The starting design was a 64-residue minibinder of three helices, modelled against the Activator of Hsp90 ATPase homologue 1/2-like C-terminal domain-containing protein from Propionibacteriaceae. All structures and outcomes here were computed, so they are predictions of binding rather than measurements.

Target sequence: MPILNLATHDADRGTVAVRWRFDLDPEMVWTGLTDPVWLRRWLGTPLGGFAVGEPVGPGGTIRLDHGDGLVQTSVVRGCRLWRHLEVTWAFPGEPLSVVDVTLEPAGPIDAAARPFVADPVLAAAGEAAGATASGTDLTLSHLGVGAQAREYAIAWHTHLLYLAAALRASPMPLDRFWEVHERVARAYYR

Starting design: MGYQLTAEEIKEYNELHDFGLSIDDDEELKKEFKKRYKEIRKKYKNATGIAINTLERFVEYKLK

Modelled complex:
């Protein structure tokens, strides 16, 4: 069973899995995943595809600039409003992979609590906030990442910290991303 | 199209990343880290992908 708010990875299977709890309704979490204004706060700058006003549905596309022209492309493979989003995932030079995201009401806490790591950068990012009894559980699976699974686990953990901060109306500065990323890697993914 | 890394090349990058995570403000170790990074980047100068880009950004941050 995955530990809440911790990504797991398996380089032999080429997989990343994370279960992340937000103290928010699924509609708000969904907005964070799909709205271009929100996407730029935690994942990347939209360049095209399902921009403001375009519906998210099968065959829809998005292109995100992850910095310095590193453009990631996704095609929507499946979509159930407020419940499920499955997209392809492609950076230049990588095999095509698939990201599957499911939103469900917060369930019982079935996994051991994540180890506490005292780090002021991570505490400011919300790492000290434990699991709440209510809200929405996001389950993310990233399949087909091959030997890059650990790199993607660190990246998803860091991005989800950014998403959580943005959704609580306190977005973290994007120019601190690599500092947070290093602290996440040191704490949980060595 | 970009250059796809082999599993061995990814392992090499992961080992360098781990080395970078283990060093702090030790100037001798920072010099060694920078040297190893330059050697790997020269060896794989046409490689692309998230592992390469992440390592590049990590090196920039770490060696500030």
């Amino acid at each position: 069973m995955p530990i809440l708010n911790l990504a797991t990875h398996d380089a032999d299977r080429g997989t990343v899995a994370v279960r992340w709890r937000f103290d928010l309704d699924p509609e708000m979490v969904w907005t964070g995943l799909t709205d271009p204004v929100w996407l730029r706060r935690w994942l990347g700058t939209p360049l095209g595809g399902f921009a403001v006003g375009e519906p998210v549905g099968p065959g829809g596309t998005i292109r995100l600039d992850h910095g310095d022209g590193l453009v990631q492309t996704s095609v929507v493979r499946g979509c159930r409003l407020w419940r499920h989003l499955e997209v392809t995932w492609a950076f230049p030079g990588e095999p095509l992979s698939v990201v599957d995201v499911t939103l469900e009401p917060a369930g019982p806490i079935d996994a051991a609590a994540r180890p506490f790591v005292a780090d002021p950068v991570l505490a400011a990012a919300g790492e000290a906030a434990g699991a709440t009894a209510s809200g929405t559980d996001l389950t993310l699976s990233h399949l087909g990442v091959g030997a890059q699974a650990r790199e993607y686990a660190i990246a998803w953990h860091t991005h989800l910290l950014y998403l959580a901060a943005a959704l609580r109306a306190s977005p973290m500065p994007l120019d601190r991303f690599w500092e947070v990323h290093e602290r996440v890697a040191r704490a949980y993914y060595r | 199209m970009g250059y796809q890394l082999t599993a061995e090349e990814i392992k090499e990058y992961n080992e360098l990343h781990d080395f970078g995570l283990s060093i702090d403000d030790d100037e001798e170790l920072k010099k060694e880290f920078k040297k190893r990074y330059k050697e790997i980047r020269k060896k794989y100068k046409n490689a692309t992908g998230i592992a390469i880009n992440t390592l590049e950004r990590f090196v920039e941050y770490k060696l500030k």

The binder presented its first and third helices to the target. Helix 1 ran from the target's Ala147 and Gln148, past Arg150 and Glu151, to Arg186. Helix 3 began beside the target's loop around Glu94, passed Leu70, and continued over Trp178 and Glu182. Below, substitutions always belong to the binder and the partners they touch to the target.

## Asn53 in helix 3

The first variant was N53Y, replacing an asparagine that rested against Leu70. Predicted binding to the target improved. Tyr53 kept Leu70 and also reached Trp178, so the longer aromatic side chain probably covered nonpolar surface that asparagine could not span. This variant became the working design.

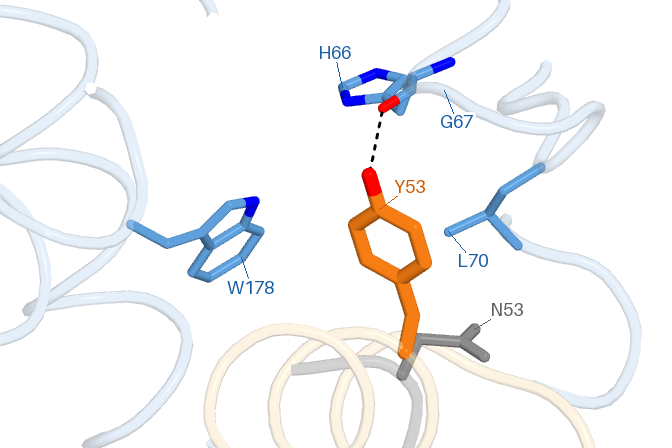
N53Y near the target's His66, Gly67, Leu70 and Trp178, with the old side chain in gray, the new one in orange and target residues in blue. These views use one predicted model apiece and draw its polar contacts as dashes; only those that persist from model to model count as bonds in the text.

## Ile50 at the start of helix 3

I50F replaced an isoleucine that lay against Gln148 and Tyr152 and hydrogen-bonded through its backbone to Glu94. Predicted binding improved greatly. Phe50 settled among Phe91, Glu151, Tyr152 and Ala155, with backbone hydrogen bonds to Glu94 and Gln148. The likely explanation is a pocket with aromatic walls that isoleucine had only partly filled. The substitution was kept.

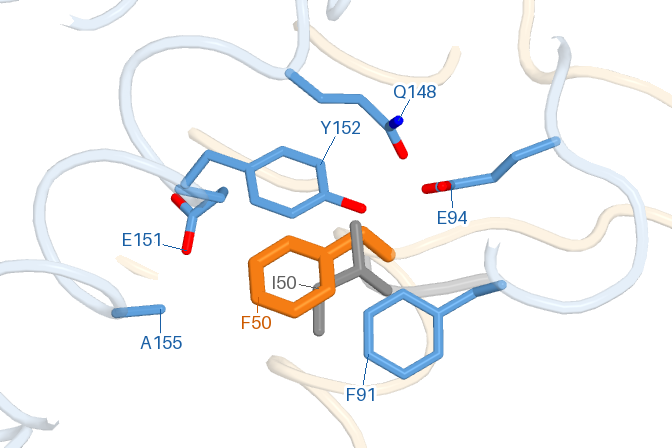
I50F with the target's Phe91, Glu94, Gln148, Glu151, Tyr152 and Ala155.

## Asn14 and Ile40

In N14D+I40L, the helix 1 asparagine had only grazed Ala147, Arg150 and Glu151, while the helix 2 isoleucine had no lasting partner. The pair was predicted to make the binder hold the target more tightly. Asp14 lay against Arg150 and formed a backbone hydrogen bond with it, while Leu40 stayed out of the interface. A carboxylate may suit the nearby arginine, although it also sat close to the like charge of Glu151. Neither substitution was tested alone, and both were carried forward.

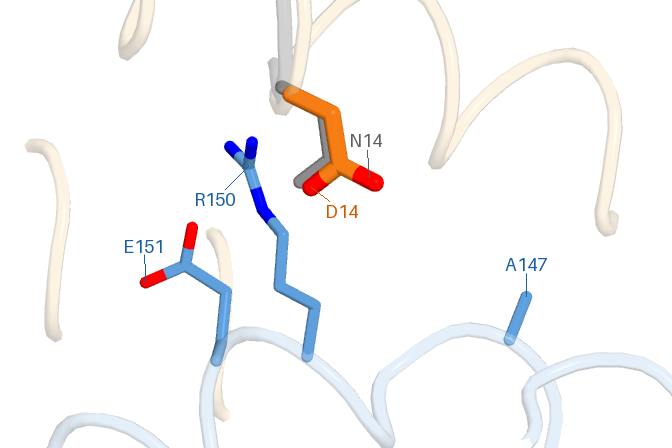
N14D with the target's Ala147, Arg150 and Glu151.

## Ile10 in helix 1

I10T altered a side chain that leaned on Ala147 and Gln148. It made computed binding much weaker. Thr10 retained only Ala147, and hydrogen bonds from the binder's Gln4, Asp14 and Arg57 disappeared. Threonine is branched like isoleucine but smaller and polar, which suggests that nonpolar bulk here helped seat the binder. Ile10 stayed.

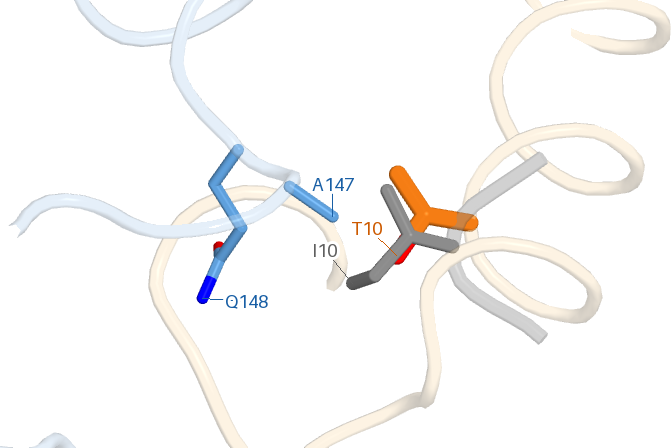
I10T beside the target's Ala147 and Gln148.

## Arg57 in helix 3

R57H replaced an arginine that lay across Leu70 and Trp178 and hydrogen-bonded to the backbone of His66 and Gly67. With histidine in place, predicted binding was weaker than for the working design. His57 touched only Trp178, and the binder's Tyr53 lost its contacts with Phe91 and Pro92. The small, polar ring probably covered too little of this surface to replace arginine, and the variant was dropped.

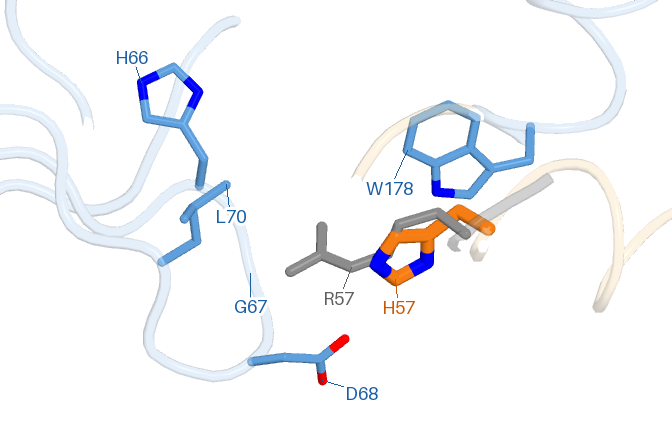
R57H with the target's His66, Gly67, Asp68, Leu70 and Trp178.

## Gln4 in the N-terminal loop

Q4P removed a glutamine that touched Pro95 and hydrogen-bonded to the backbone of Gly93. Relative to the working design, it seemed to disfavor complex formation in the model. Pro4 merely brushed Gly93, and hydrogen bonds from the binder's Asp14 and Arg57 were also lost. Proline has no side-chain donor, which may have mattered in this particular background. The variant was set aside.

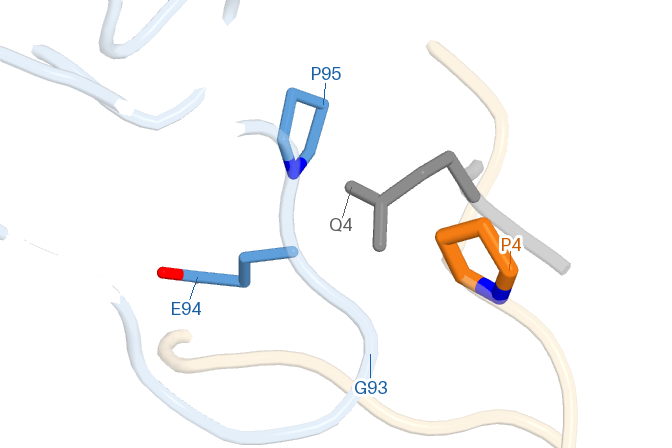
Q4P beside the target's Gly93, Glu94 and Pro95.

## His17 in helix 1

H17F exchanged a histidine that hydrogen-bonded to Glu151 for a nonpolar ring. Binding was predicted to improve. Phe17 nestled against Ile154, His181 and Ala185, and burying that largely nonpolar patch apparently outweighed the lost hydrogen bond. The binder's Asp14 let go of Arg150, while its Phe50, Ala51 and Tyr53 gained contacts. Phe17 joined the working design.

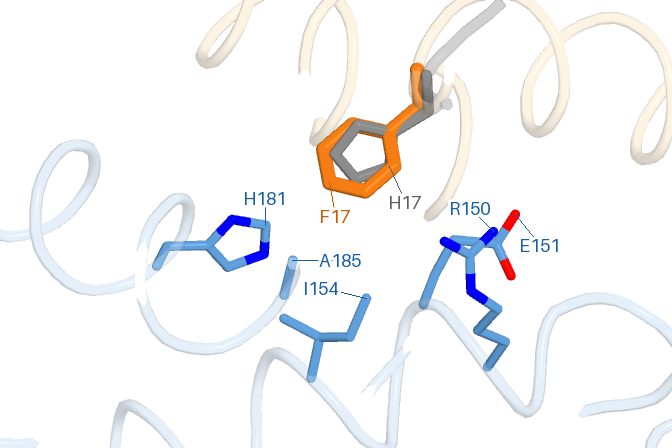
H17F with the target's Arg150, Glu151, Ile154, His181 and Ala185.

## Glu8 in helix 1

E8D shortened an acidic side chain that had no persistent contact with the target. Computed binding was essentially unaffected. Asp8 found no partner either, as one might expect of a conservative change outside the interface, and Glu8 was retained.

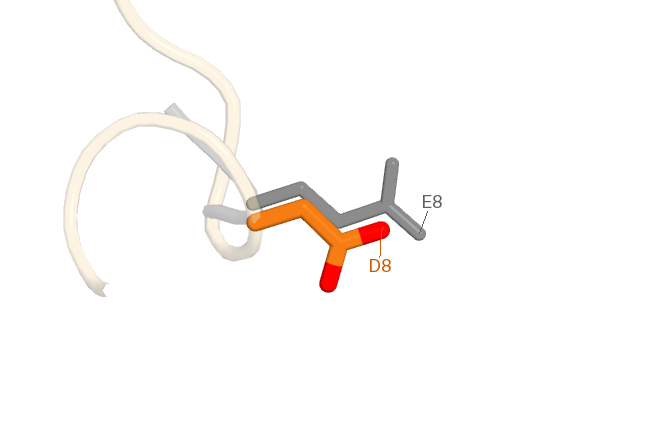
E8D, with no target residue close enough to be drawn.

## Thr48 and Gly49 before helix 3

T48S+G49Y changed neighboring loop residues. The threonine had hydrogen-bonded to the backbone of Gly93, and the glycine had lightly touched Pro92, Glu94 and Gln148. This variant was predicted to stick to the target far less tightly.

Ser48 made no sustained contact and Tyr49 only skimmed Pro92, while the binder's Phe50 and Tyr53 lost their hold on Glu94 and Pro92, respectively. Serine may have anchored the loop poorly, or the loop may have needed glycine's small size and flexibility. The variant could not distinguish these possibilities and was discarded.

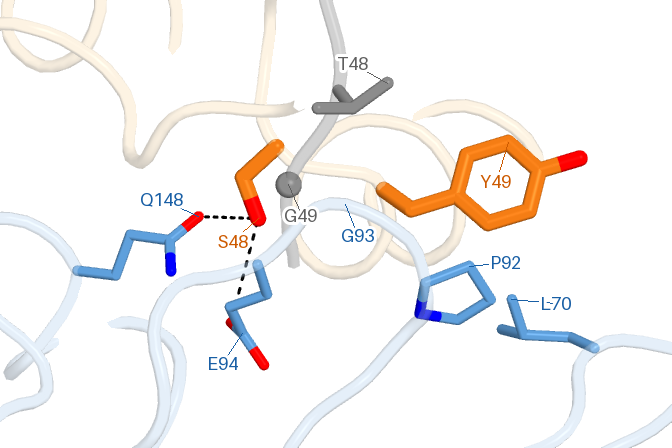
T48S+G49Y near the target's Leu70, Pro92, Gly93, Glu94 and Gln148.

## Arg57 revisited

R57F again removed the arginine that touched Leu70 and Trp178 and bonded to the backbone of His66 and Gly67. It left predicted binding about the same. Phe57 made no hydrogen bonds but lay against Gly67, Asp68 and Trp178. Taken with the histidine result, this suggests that enough surface coverage can compensate for arginine's charge and hydrogen bonds, although the two were tested in different backgrounds. The working design kept Arg57.

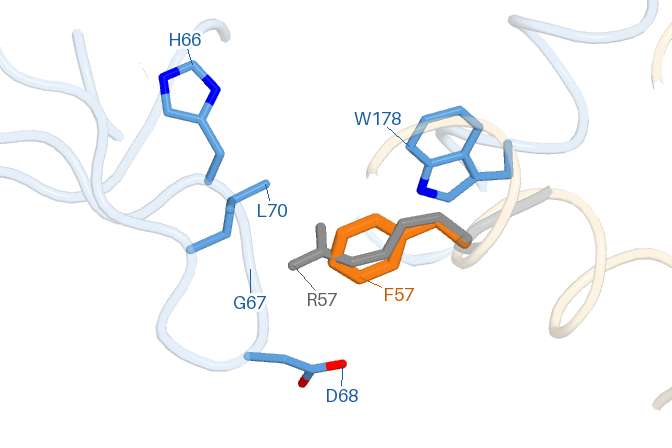
R57F with the target's His66, Gly67, Asp68, Leu70 and Trp178.

## Asp18 and Lys62

D18Y+K62L replaced the helix 1 aspartate that formed a salt bridge with Arg150 and the helix 3 lysine that formed one with Glu182. With both in place, predicted binding was far weaker than for the working design. The complex could not be modelled reliably, so there were no new contacts to interpret. Lost charge complementarity is a plausible cause, but neither substitution can be singled out. Both charged residues stayed.

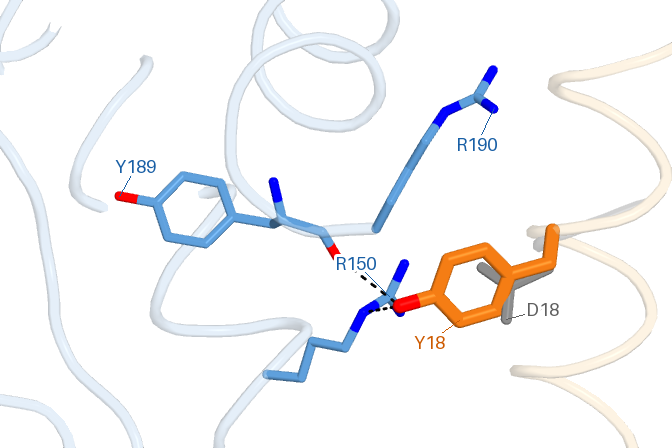
D18Y with the target's Arg150, Tyr189 and Arg190.

## Phe17 in helix 1

F17W enlarged the ring that sat against Ile154, His181 and Ala185. In the model, it strongly disfavored complex formation, and no trustworthy binding geometry emerged. Since phenylalanine had outperformed histidine, the site may welcome a nonpolar ring yet lack room for an indole, though there were no contacts to confirm this. Phe17 was retained.

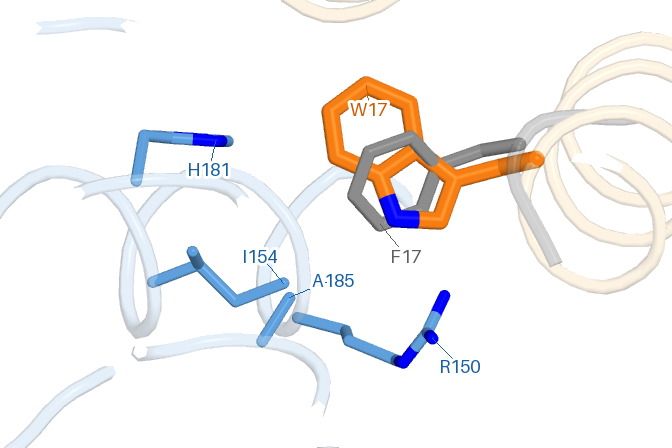
F17W with the target's Arg150, Ile154, His181 and Ala185.

## Gln4 and Ile52

Q4P+I52K combined a change to the glutamine, which now rested on Pro95, with one to a helix 3 isoleucine that had no regular partner. Predicted binding improved, and both substitutions entered the working design.

The contacts did not explain this. Pro4 only grazed Gly93 and Pro95, Lys52 did not engage the target, and the binder's Arg57 lost its hydrogen bond to His66. Q4P alone had been unfavorable, which makes it tempting to credit the lysine, but that test preceded H17F and so did not isolate it.

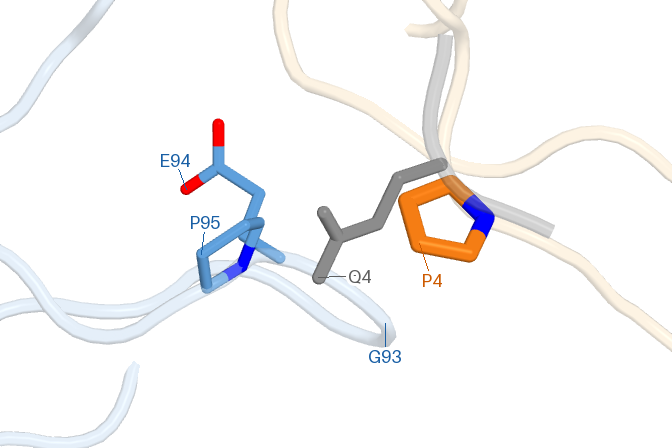
Q4P near the target's Gly93, Glu94 and Pro95.

## Leu21 and Ser22 in helix 1

In L21M+S22G, the leucine had touched Glu182, Ala185 and Arg186, with a backbone hydrogen bond to the arginine, while the serine had no stable partner. Computed binding was little affected. Met21 still lay against Ala185 and Arg186, although it gave up Glu182 and the hydrogen bond, and Gly22 remained unengaged. Methionine probably supplied enough similar nonpolar bulk to stand in for leucine. The pair was not adopted.

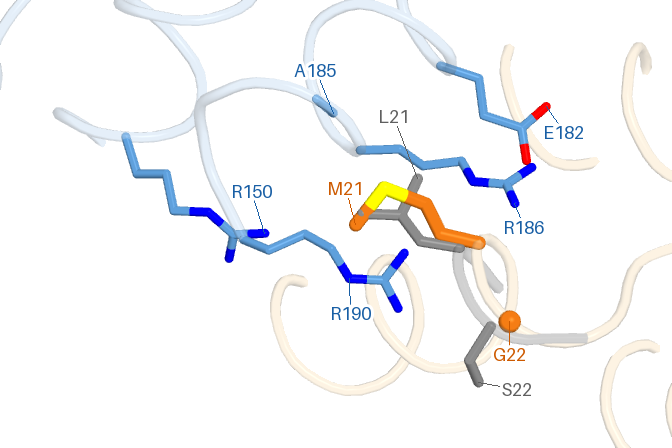
L21M+S22G with the target's Arg150, Glu182, Ala185, Arg186 and Arg190.

## Pro4 and Thr54

P4Y+T54I replaced the proline that brushed Gly93 and Pro95 and the helix 3 threonine that rested on Trp178. The variant was predicted to hold the target about as tightly as before. Tyr4 spread over Glu94, Pro95 and Gln148, hydrogen-bonding to the glutamine, and Ile54 kept Trp178. Elsewhere, the binder's Phe17 lost Ile154 and its Arg57 lost the bond to Gly67, so gains and losses may have cancelled. Neither substitution was kept.

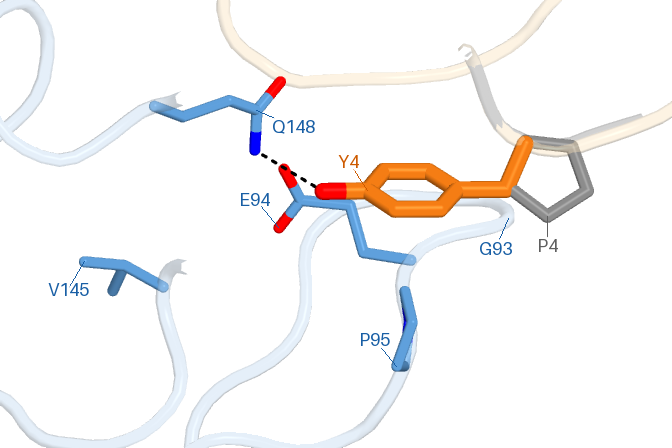
P4Y with the target's Gly93, Glu94, Pro95, Val145 and Gln148.

## Phe58 in helix 3

F58Y added a hydroxyl to a ring lying against Glu182. It made no appreciable difference to predicted binding. Tyr58 kept that contact and added a hydrogen bond to Glu182, perhaps worth little because the binder's Tyr61 and Lys62 already engaged that carboxylate. Phe58 stayed.

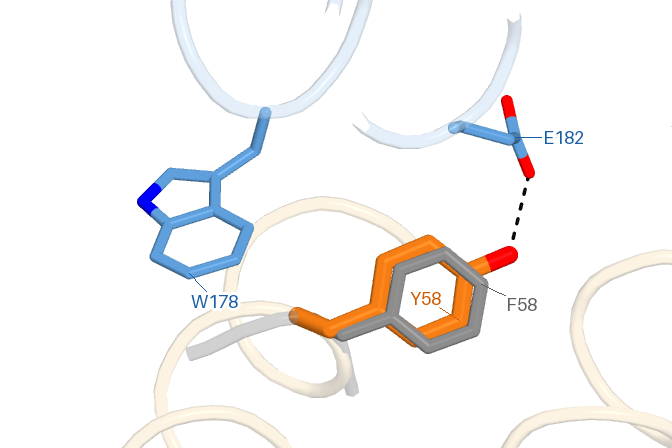
F58Y beside the target's Trp178 and Glu182.

## The best design and what the target favors

The best design carried Q4P+N14D+H17F+I40L+I50F+I52K+N53Y. Its interface was modelled with confidence, and its predicted binding was far stronger than that of the starting design.

Final design: MGYPLTAEEIKEYDELFDFGLSIDDDEELKKEFKKRYKELRKKYKNATGFAKYTLERFVEYKLK

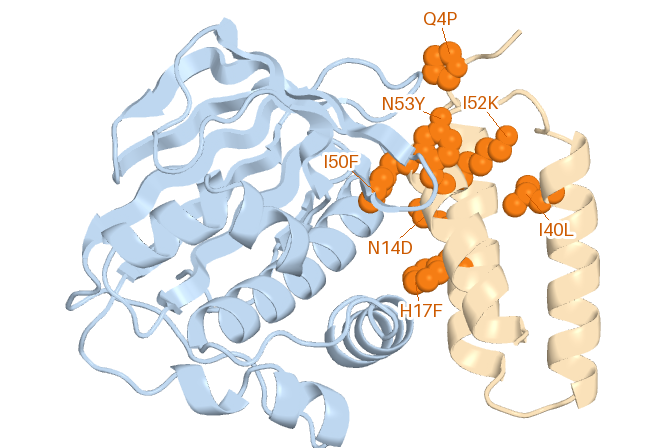
The final complex, with the target in pale blue, the binder in pale orange and side chains that differ from the start as orange spheres.

The predictions favor aromatic side chains fitted to the target's nonpolar patches. The clearest case is the binder's Phe50, among Phe91, Tyr152 and Ala155, followed by Phe17 against Ile154, His181 and Ala185, and Tyr53 beside Leu70 and the Phe91–Pro92 loop. They also favor isoleucine's nonpolar bulk at position 10, and a side chain at 57 that covers the surface from Gly67 to Trp178, as arginine or phenylalanine did.

Around these, the best design paired the binder's Asp18 with Arg150, Asp24 with Arg186, and Tyr61 and Lys62 with Glu182, although none of these pairings was tested alone. Binder positions 8, 21, 22, 54 and 58 appeared to tolerate the substitutions tried, while the effect at position 4 depended on context. The predictions argue against threonine at 10, tryptophan at 17 and histidine at 57, and against replacing Asp18 and Lys62 together with uncharged residues or changing the Thr48–Gly49 loop to serine and tyrosine.